Mutating a minibinder against a Marinobacter winged helix-turn-helix protein

The binder covers a helical surface toward the C-terminal end of the target, a winged helix-turn-helix domain-containing protein from Marinobacter. Hydrophobic side chains make up much of this surface, with charged ones scattered among them.

Target sequence: MSSTQIVLTAGKTQCQLIVEHVTATGGITSWEAINHYGITRLAARIHDLNNTGRAMKAEDIGDGYVRYVPDHKARADYYRVSINNLMYLGSPSEIAQKLPRLTEKFVQNLRLTITKPAQLSLV

Starting binder sequence: MSVVDEILSILKSLGKYSPLTVLITTIALIEILYAEMKKEYKEVKKESKGGSKEAKEIAKELKGELIEIKEYSDNLKIQTRKYIKSQ

Structure prediction before any mutation:
Amino acid sequence: MSSTQIVLTAGKTQCQLIVEHVTATGGITSWEAINHYGITRLAARIHDLNNTGRAMKAEDIGDGYVRYVPDHKARADYYRVSINNLMYLGSPSEIAQKLPRLTEKFVQNLRLTITKPAQLSLV
Amino acid sequence: MSVVDEILSILKSLGKYSPLTVLITTIALIEILYAEMKKEYKEVKKESKGGSKEAKEIAKELKGELIEIKEYSDNLKIQTRKYIKSQ
Repeated sequence: MSSTQIVLTAGKTQCQLIVEHVTATGGITSWEAINHYGITRLAARIHDLNNTGRAMKAEDIGDGYVRYVPDHKARADYYRVSINNLMYLGSPSEIAQKLPRLTEKFVQNLRLTITKPAQLSLV
Repeated sequence: MSVVDEILSILKSLGKYSPLTVLITTIALIEILYAEMKKEYKEVKKESKGGSKEAKEIAKELKGELIEIKEYSDNLKIQTRKYIKSQ
């Protein structure tokens, strides 16, 4: 099980595997990390992600069990800082090259922080 | 499909244009986004006055978003004026 999964993912970092898994499924647990990827220190890998545009947060799923999901507020904050740094330090050429992508990421994540009426889908 | 999705799509395609074009177009897109989000905020704020706790929390989050978008737009206008003066 774990050995086969490790071979299929050779050449990718553990953080890359976590991000890909979360993108495909919505979240990752320690059990999934171990059994699918051989990742034994998930929380440490999440810590490595958390000062980047790929931050994740713990979601309590009962009985002290934790699932890591995207932290859209933290990601929006990361891109806001990146945009502010670009605007303060960047030349007009650098701003034009980088601003559209950073703006896209900021807006995407900012909008996803809203807990707006998904509850209308009948919890 | 939404106005926000259309804005995000346009932003993805801007990287091949001149600096001035990118700056001005991004400002225009952000102002359209601000107007759209402000309409959404007003709708949710009406629901919050009806006593919904969920609507009150959503309205607070949308207000925070509006502040952040406005600050971004204002800063981008400053950078655009700098760029124009440097020409």

The binder has 87 residues and meets the target with three helices. The first lies against target residues Pro100 to Gln108, the second runs from Pro92 to Arg111, and the third reaches from Met87 and Pro92 to Ile114 and Lys116. All structures and binding effects here are computed, not measured, and may be mistaken. Each design is made from the best so far, the working design, and compared with it.

Design 1. With P19E, the predicted interaction suffers badly. Binder Pro19, in the second helix, packs against target Pro92 and Ala96, whereas the glutamate variant cannot be placed reliably. A carboxylate is probably a poor partner for these small, nonpolar residues.

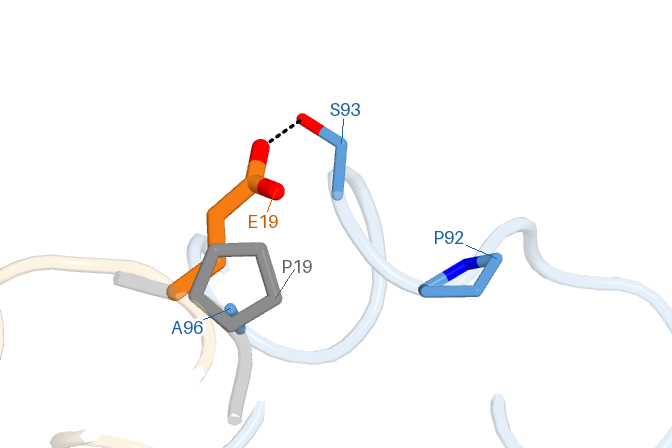
P19E near target Pro92, Ser93 and Ala96, with the old side chain gray, the new one orange and target residues blue. The close-ups each come from a single predicted structure, whose polar contacts are dashed; only those that persist from model to model count as bonds in the text.

Design 2. I30Q is expected to weaken binding greatly. Binder Ile30, also in the second helix, only grazes target Thr103 and Val107, yet with glutamine no convincing complex emerges. So light a contact hardly explains the loss; perhaps the isoleucine also supports the binder's own fold.

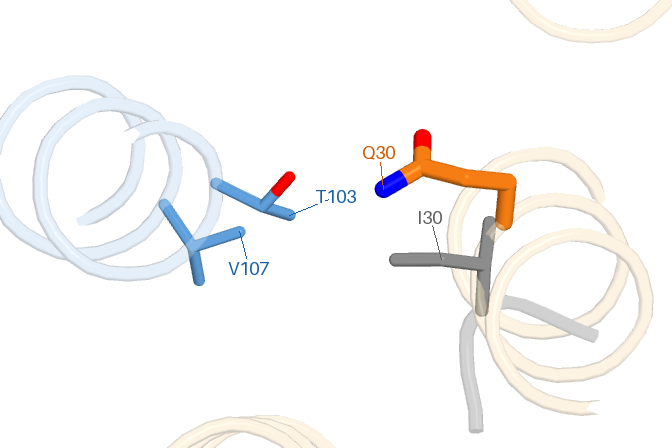
I30Q beside target Thr103 and Val107.

Design 3. Set against the working design, L33Q is judged far worse in predicted binding. Binder Leu33, a turn further along, rests on target Val107, and the variant's position on the target is uncertain. Burying an amide against valine would cost hydrogen bonds to water and offer none in return.

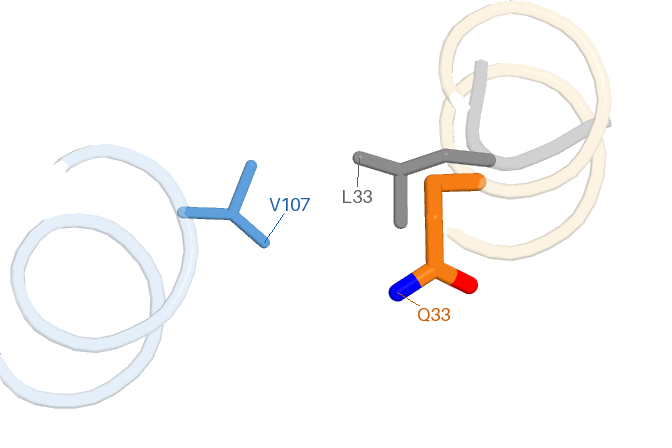
L33Q, laid onto the earlier design's pose, with target Val107.

Design 4. The variant with P19A and E65L seems, in the model, to bind much less strongly. Besides shortening binder Pro19, it removes Glu65 of the third helix, which packs against target Leu110 and Ile114 and forms a salt bridge with Arg111. There is no dependable new pose, and the two effects cannot be separated.

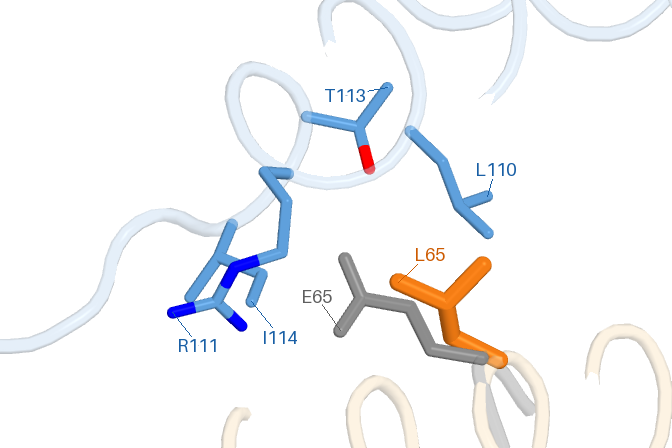
E65L, laid onto the earlier design's pose, with target Leu110, Arg111, Thr113 and Ile114.

Design 5. The computed effect of L14F with G15F is strongly detrimental. Binder Leu14, in the first helix, sits on target Pro100, while Gly15 in the following loop brushes Ala96 and Pro100. The variant finds no reliable placement. Two rings may crowd this spot, or the loop may need glycine's flexibility.

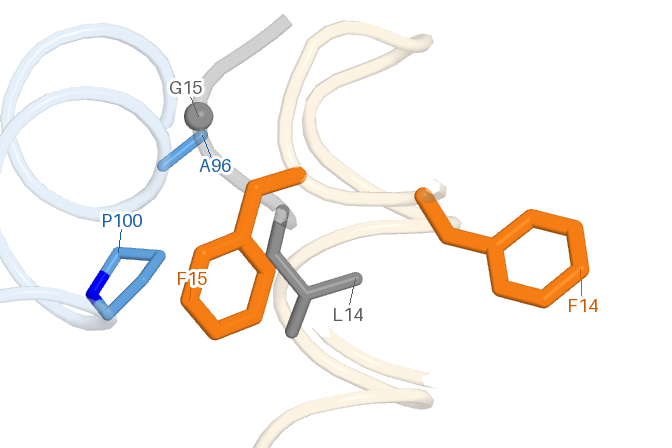
L14F and G15F, laid onto the earlier design's pose, near target Ala96 and Pro100.

Design 6. With P19I, the modelled interaction suffers severely. The proline's fit against target Pro92 and Ala96 again gives way to an uncertain complex. Since isoleucine is nonpolar, charge cannot be the whole problem here; proline's compact shape or its constraint on the backbone probably matters.

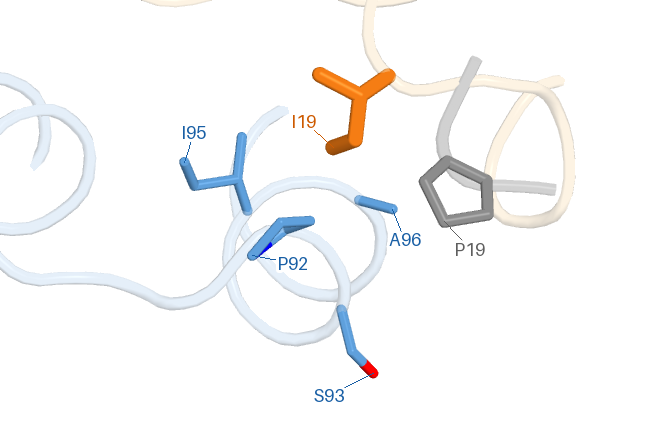
P19I among target Pro92, Ser93, Ile95 and Ala96.

Design 7. Y72F is expected to strengthen binding. Binder Tyr72, in the third helix, packs against target Ile83 and Thr103 and hydrogen-bonds to the latter. Phenylalanine keeps Ile83 and trades Thr103 for Arg80 and Phe106, while binder Glu68 leaves target Leu110. The hydrogen bond appears dispensable, perhaps because it does not repay the cost of burying a hydroxyl. Y72F is carried forward.

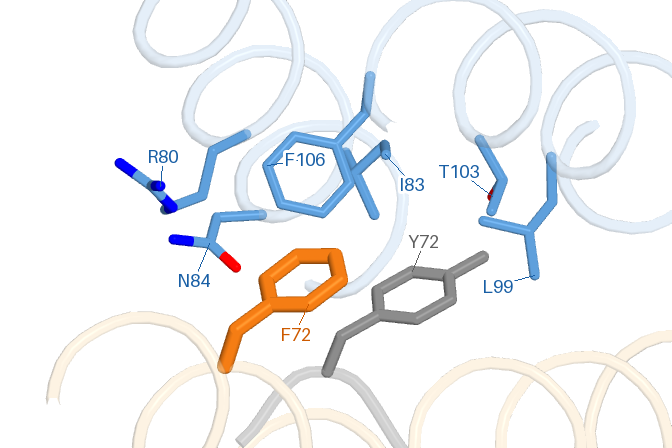
Y72F with target Arg80, Ile83, Thr103 and Phe106.

Design 8. F72V is judged better than the working design in predicted binding. Valine gives up the ring's contact with target Ile83 but retains Arg80 and Phe106, and binder Glu68 now packs against target Arg80. A smaller nonpolar group may let the helix settle more comfortably, though the contacts do not establish why. Val72 is kept.

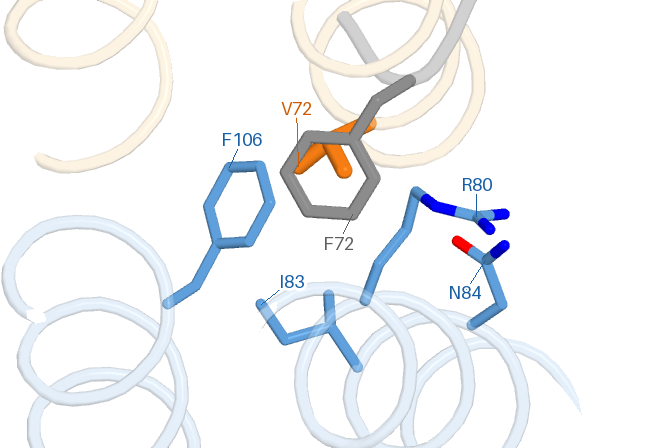
F72V with target Arg80, Ile83, Asn84 and Phe106.

Design 9. V44L appears, by prediction, to bind about as strongly as the working design. Neither side chain at this second-helix position makes lasting contact with the target, so the extra carbon presumably has nothing to engage. Val44 stays.

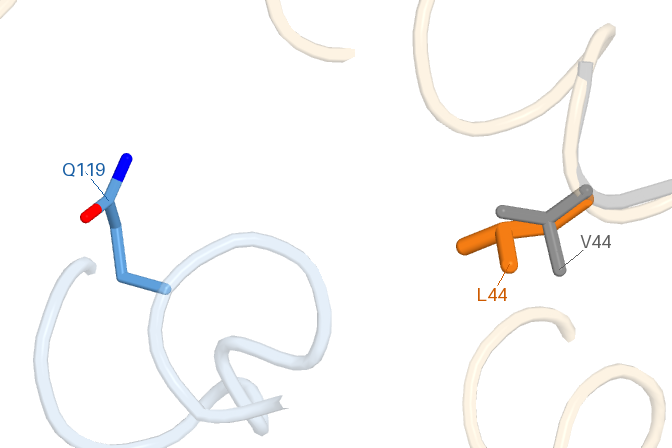
V44L near target Gln119.

Design 10. The predicted effect of E40M with E65W is favorable. Binder Glu40, in the second helix, has by now no persistent target contact, whereas methionine reaches Ile114 and Ala118. Binder Glu65 now packs only against target Leu110; tryptophan spreads across Lys73, Ala76, Phe106 and Leu110. Elsewhere, binder Ile58 gains target Pro117, binder Val72 loses target Phe106, and binder Glu68 no longer lies close to the like charge of target Asp77. Covering more nonpolar surface is a plausible explanation, but neither mutation can be credited alone. Both enter the working design.

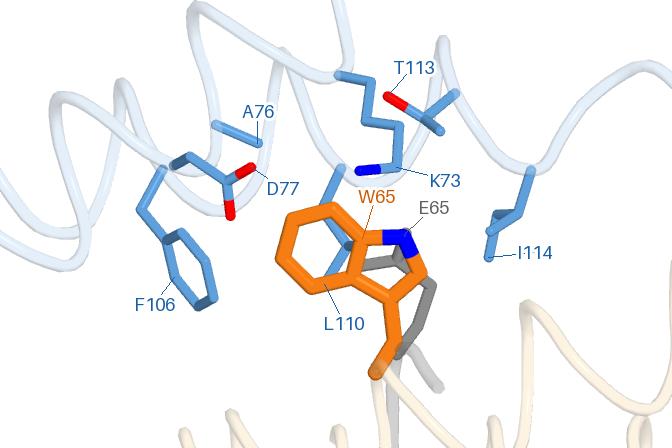
E65W with target Lys73, Ala76, Phe106 and Leu110.

Design 11. With L8F and K12S, both in the first helix, the computed interaction suffers badly. Binder Leu8 packs against target Glu104, Val107 and Gln108; phenylalanine exchanges Gln108 for Thr103. Binder Lys12 lies against target Glu104, which serine scarcely reaches. Binder Met1 also gains target Arg111, and binder Glu54 loses target Leu120. The ring may shift the helix, or losing a positive charge beside glutamate may be costly.

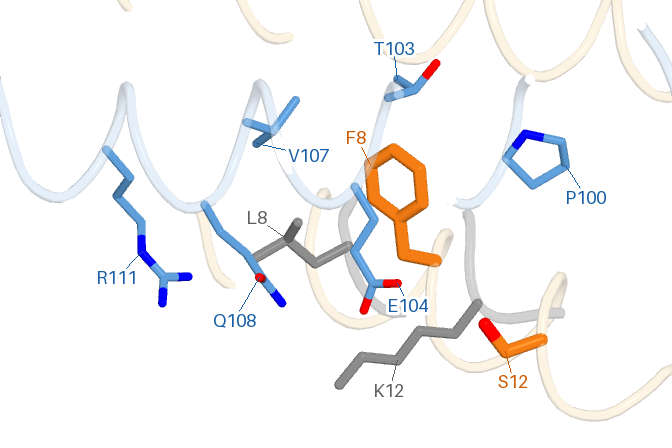
L8F and K12S facing target Thr103, Glu104, Val107 and Gln108.

Design 12. L23M is expected to leave binding essentially unchanged. At this second-helix position, both side chains pack against target Met87 and Ile95, which apparently accept either shape. Binder Trp65 adds target Thr113, but binder Glu68 comes close to target Asp77 again. Leu23 is retained.

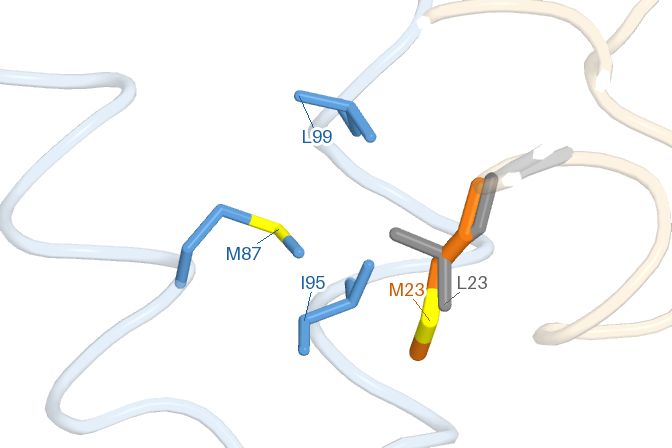
L23M with target Met87, Ile95 and Leu99.

Design 13. P19A, now on its own, is judged worse in predicted binding. Alanine holds target Pro92 but loses Ala96. The first helix also changes its grip: binder Leu8 loses target Val107 and Gln108, and binder Leu11 trades target Glu104 for Pro100. A salt bridge from binder Lys12 to target Glu104 and a contact from binder Trp65 to target Asp77 do not compensate. The proline may help position the neighboring helix.

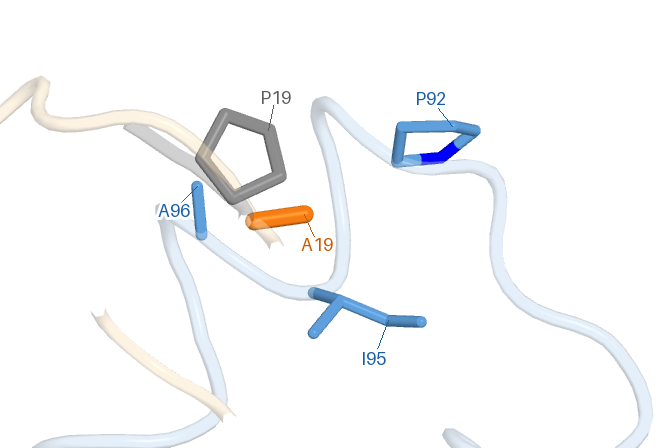
P19A with target Pro92, Ile95 and Ala96.

Design 14. The variant with E47K and V72F seems, in the model, to bind about as strongly as the working design. Binder Glu47, in the second helix, just skims target Ser121; lysine hydrogen-bonds to that residue's backbone and packs against Leu122. Binder Phe72 trades valine's contact with target Arg80 for Ile83, Met87, Leu99, Thr103 and Phe106. However, binder Pro19, Val22 and Leu23 lose target Pro92, Leu99 and Ile95, respectively. The ring may gain its contacts at the second helix's expense, though the two mutations could also offset each other. Neither is kept.

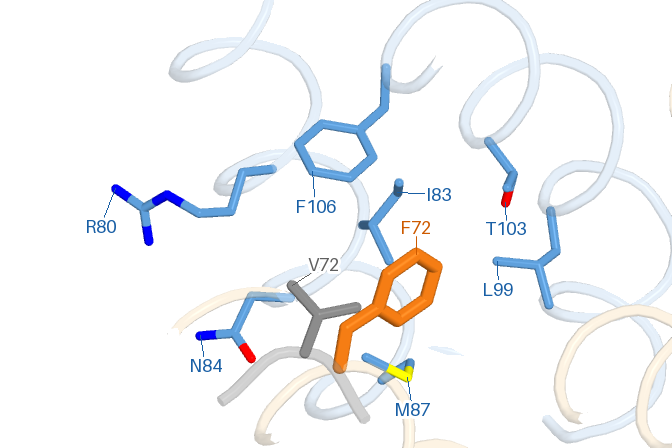
V72F with target Ile83, Met87, Leu99, Thr103 and Phe106.

Design 15. The modelled effect of L33K is strongly detrimental. Binder Leu33 now makes only glancing contact with target Val107 and Leu110, yet the lysine variant has no trustworthy pose. Together with L33Q, this suggests that polar groups are unwelcome here, whether at the interface or within the binder's fold.

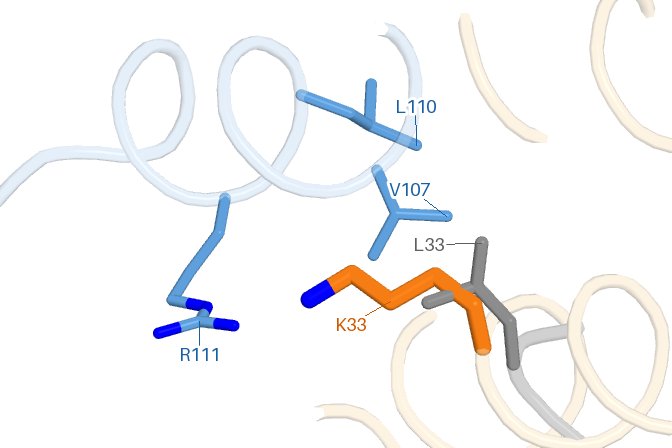
L33K with target Val107, Leu110 and Arg111.

Design 16. With E47L and E54M, the predicted interaction suffers. Leucine loses binder Glu47's faint contact with target Ser121, while methionine, in the third helix, packs against target Leu120 just as Glu54 does. These small differences do not explain the decline, and neither mutation is kept.

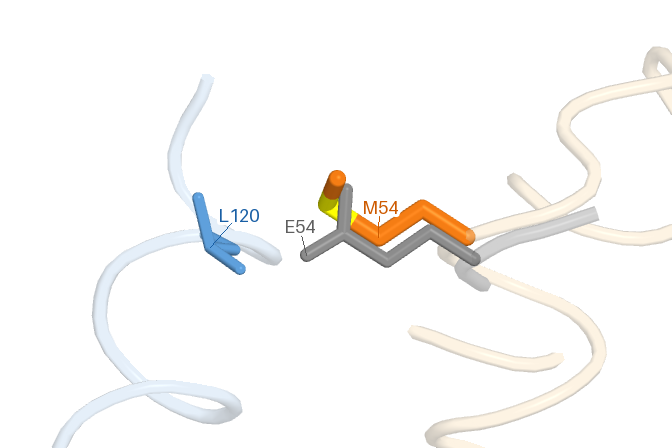
E54M beside target Leu120.

The best overall is design 10, which differs from the start by E40M, E65W and Y72V. It is predicted to bind far better than the starting binder, with a confidently modelled interface.

Final binder sequence: MSVVDEILSILKSLGKYSPLTVLITTIALIEILYAEMKKMYKEVKKESKGGSKEAKEIAKELKGWLIEIKEVSDNLKIQTRKYIKSQ

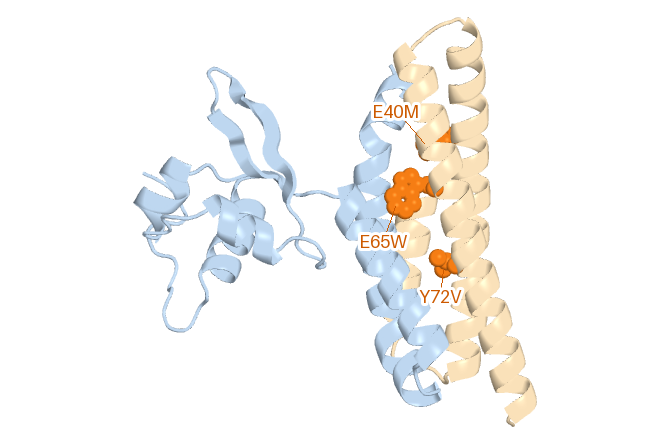
The final complex, with the target pale blue, the binder pale orange and the side chains that differ from the start as orange spheres.

The predictions favor nonpolar coverage along the target's helices, with a shape suited to each site. Binder position 19 prefers proline against target Pro92 and Ala96, and position 23 accepts leucine or methionine against target Met87 and Ile95. Binder positions 30 and 33 favor their aliphatic side chains, even where contact is light. Position 72 does best with a nonpolar residue, and valine beside target Arg80 suffices. Binder Met40 and Trp65 are favored as a pair, covering target Ile114 and Ala118 and the patch around Phe106 and Leu110.

The final model also has salt bridges from binder Asp5 to target Arg111 and from binder Glu68 to target Arg80, though neither binder position is tested by mutation. The predictions favor keeping binder Leu8 and Lys12 beside target Glu104, and Leu14 and Gly15 near target Pro100, although each pair is only changed together. They argue against replacing binder Pro19, putting polar groups at positions 30 or 33, and adding hydrophobic residues at the periphery where they reach no new target surface.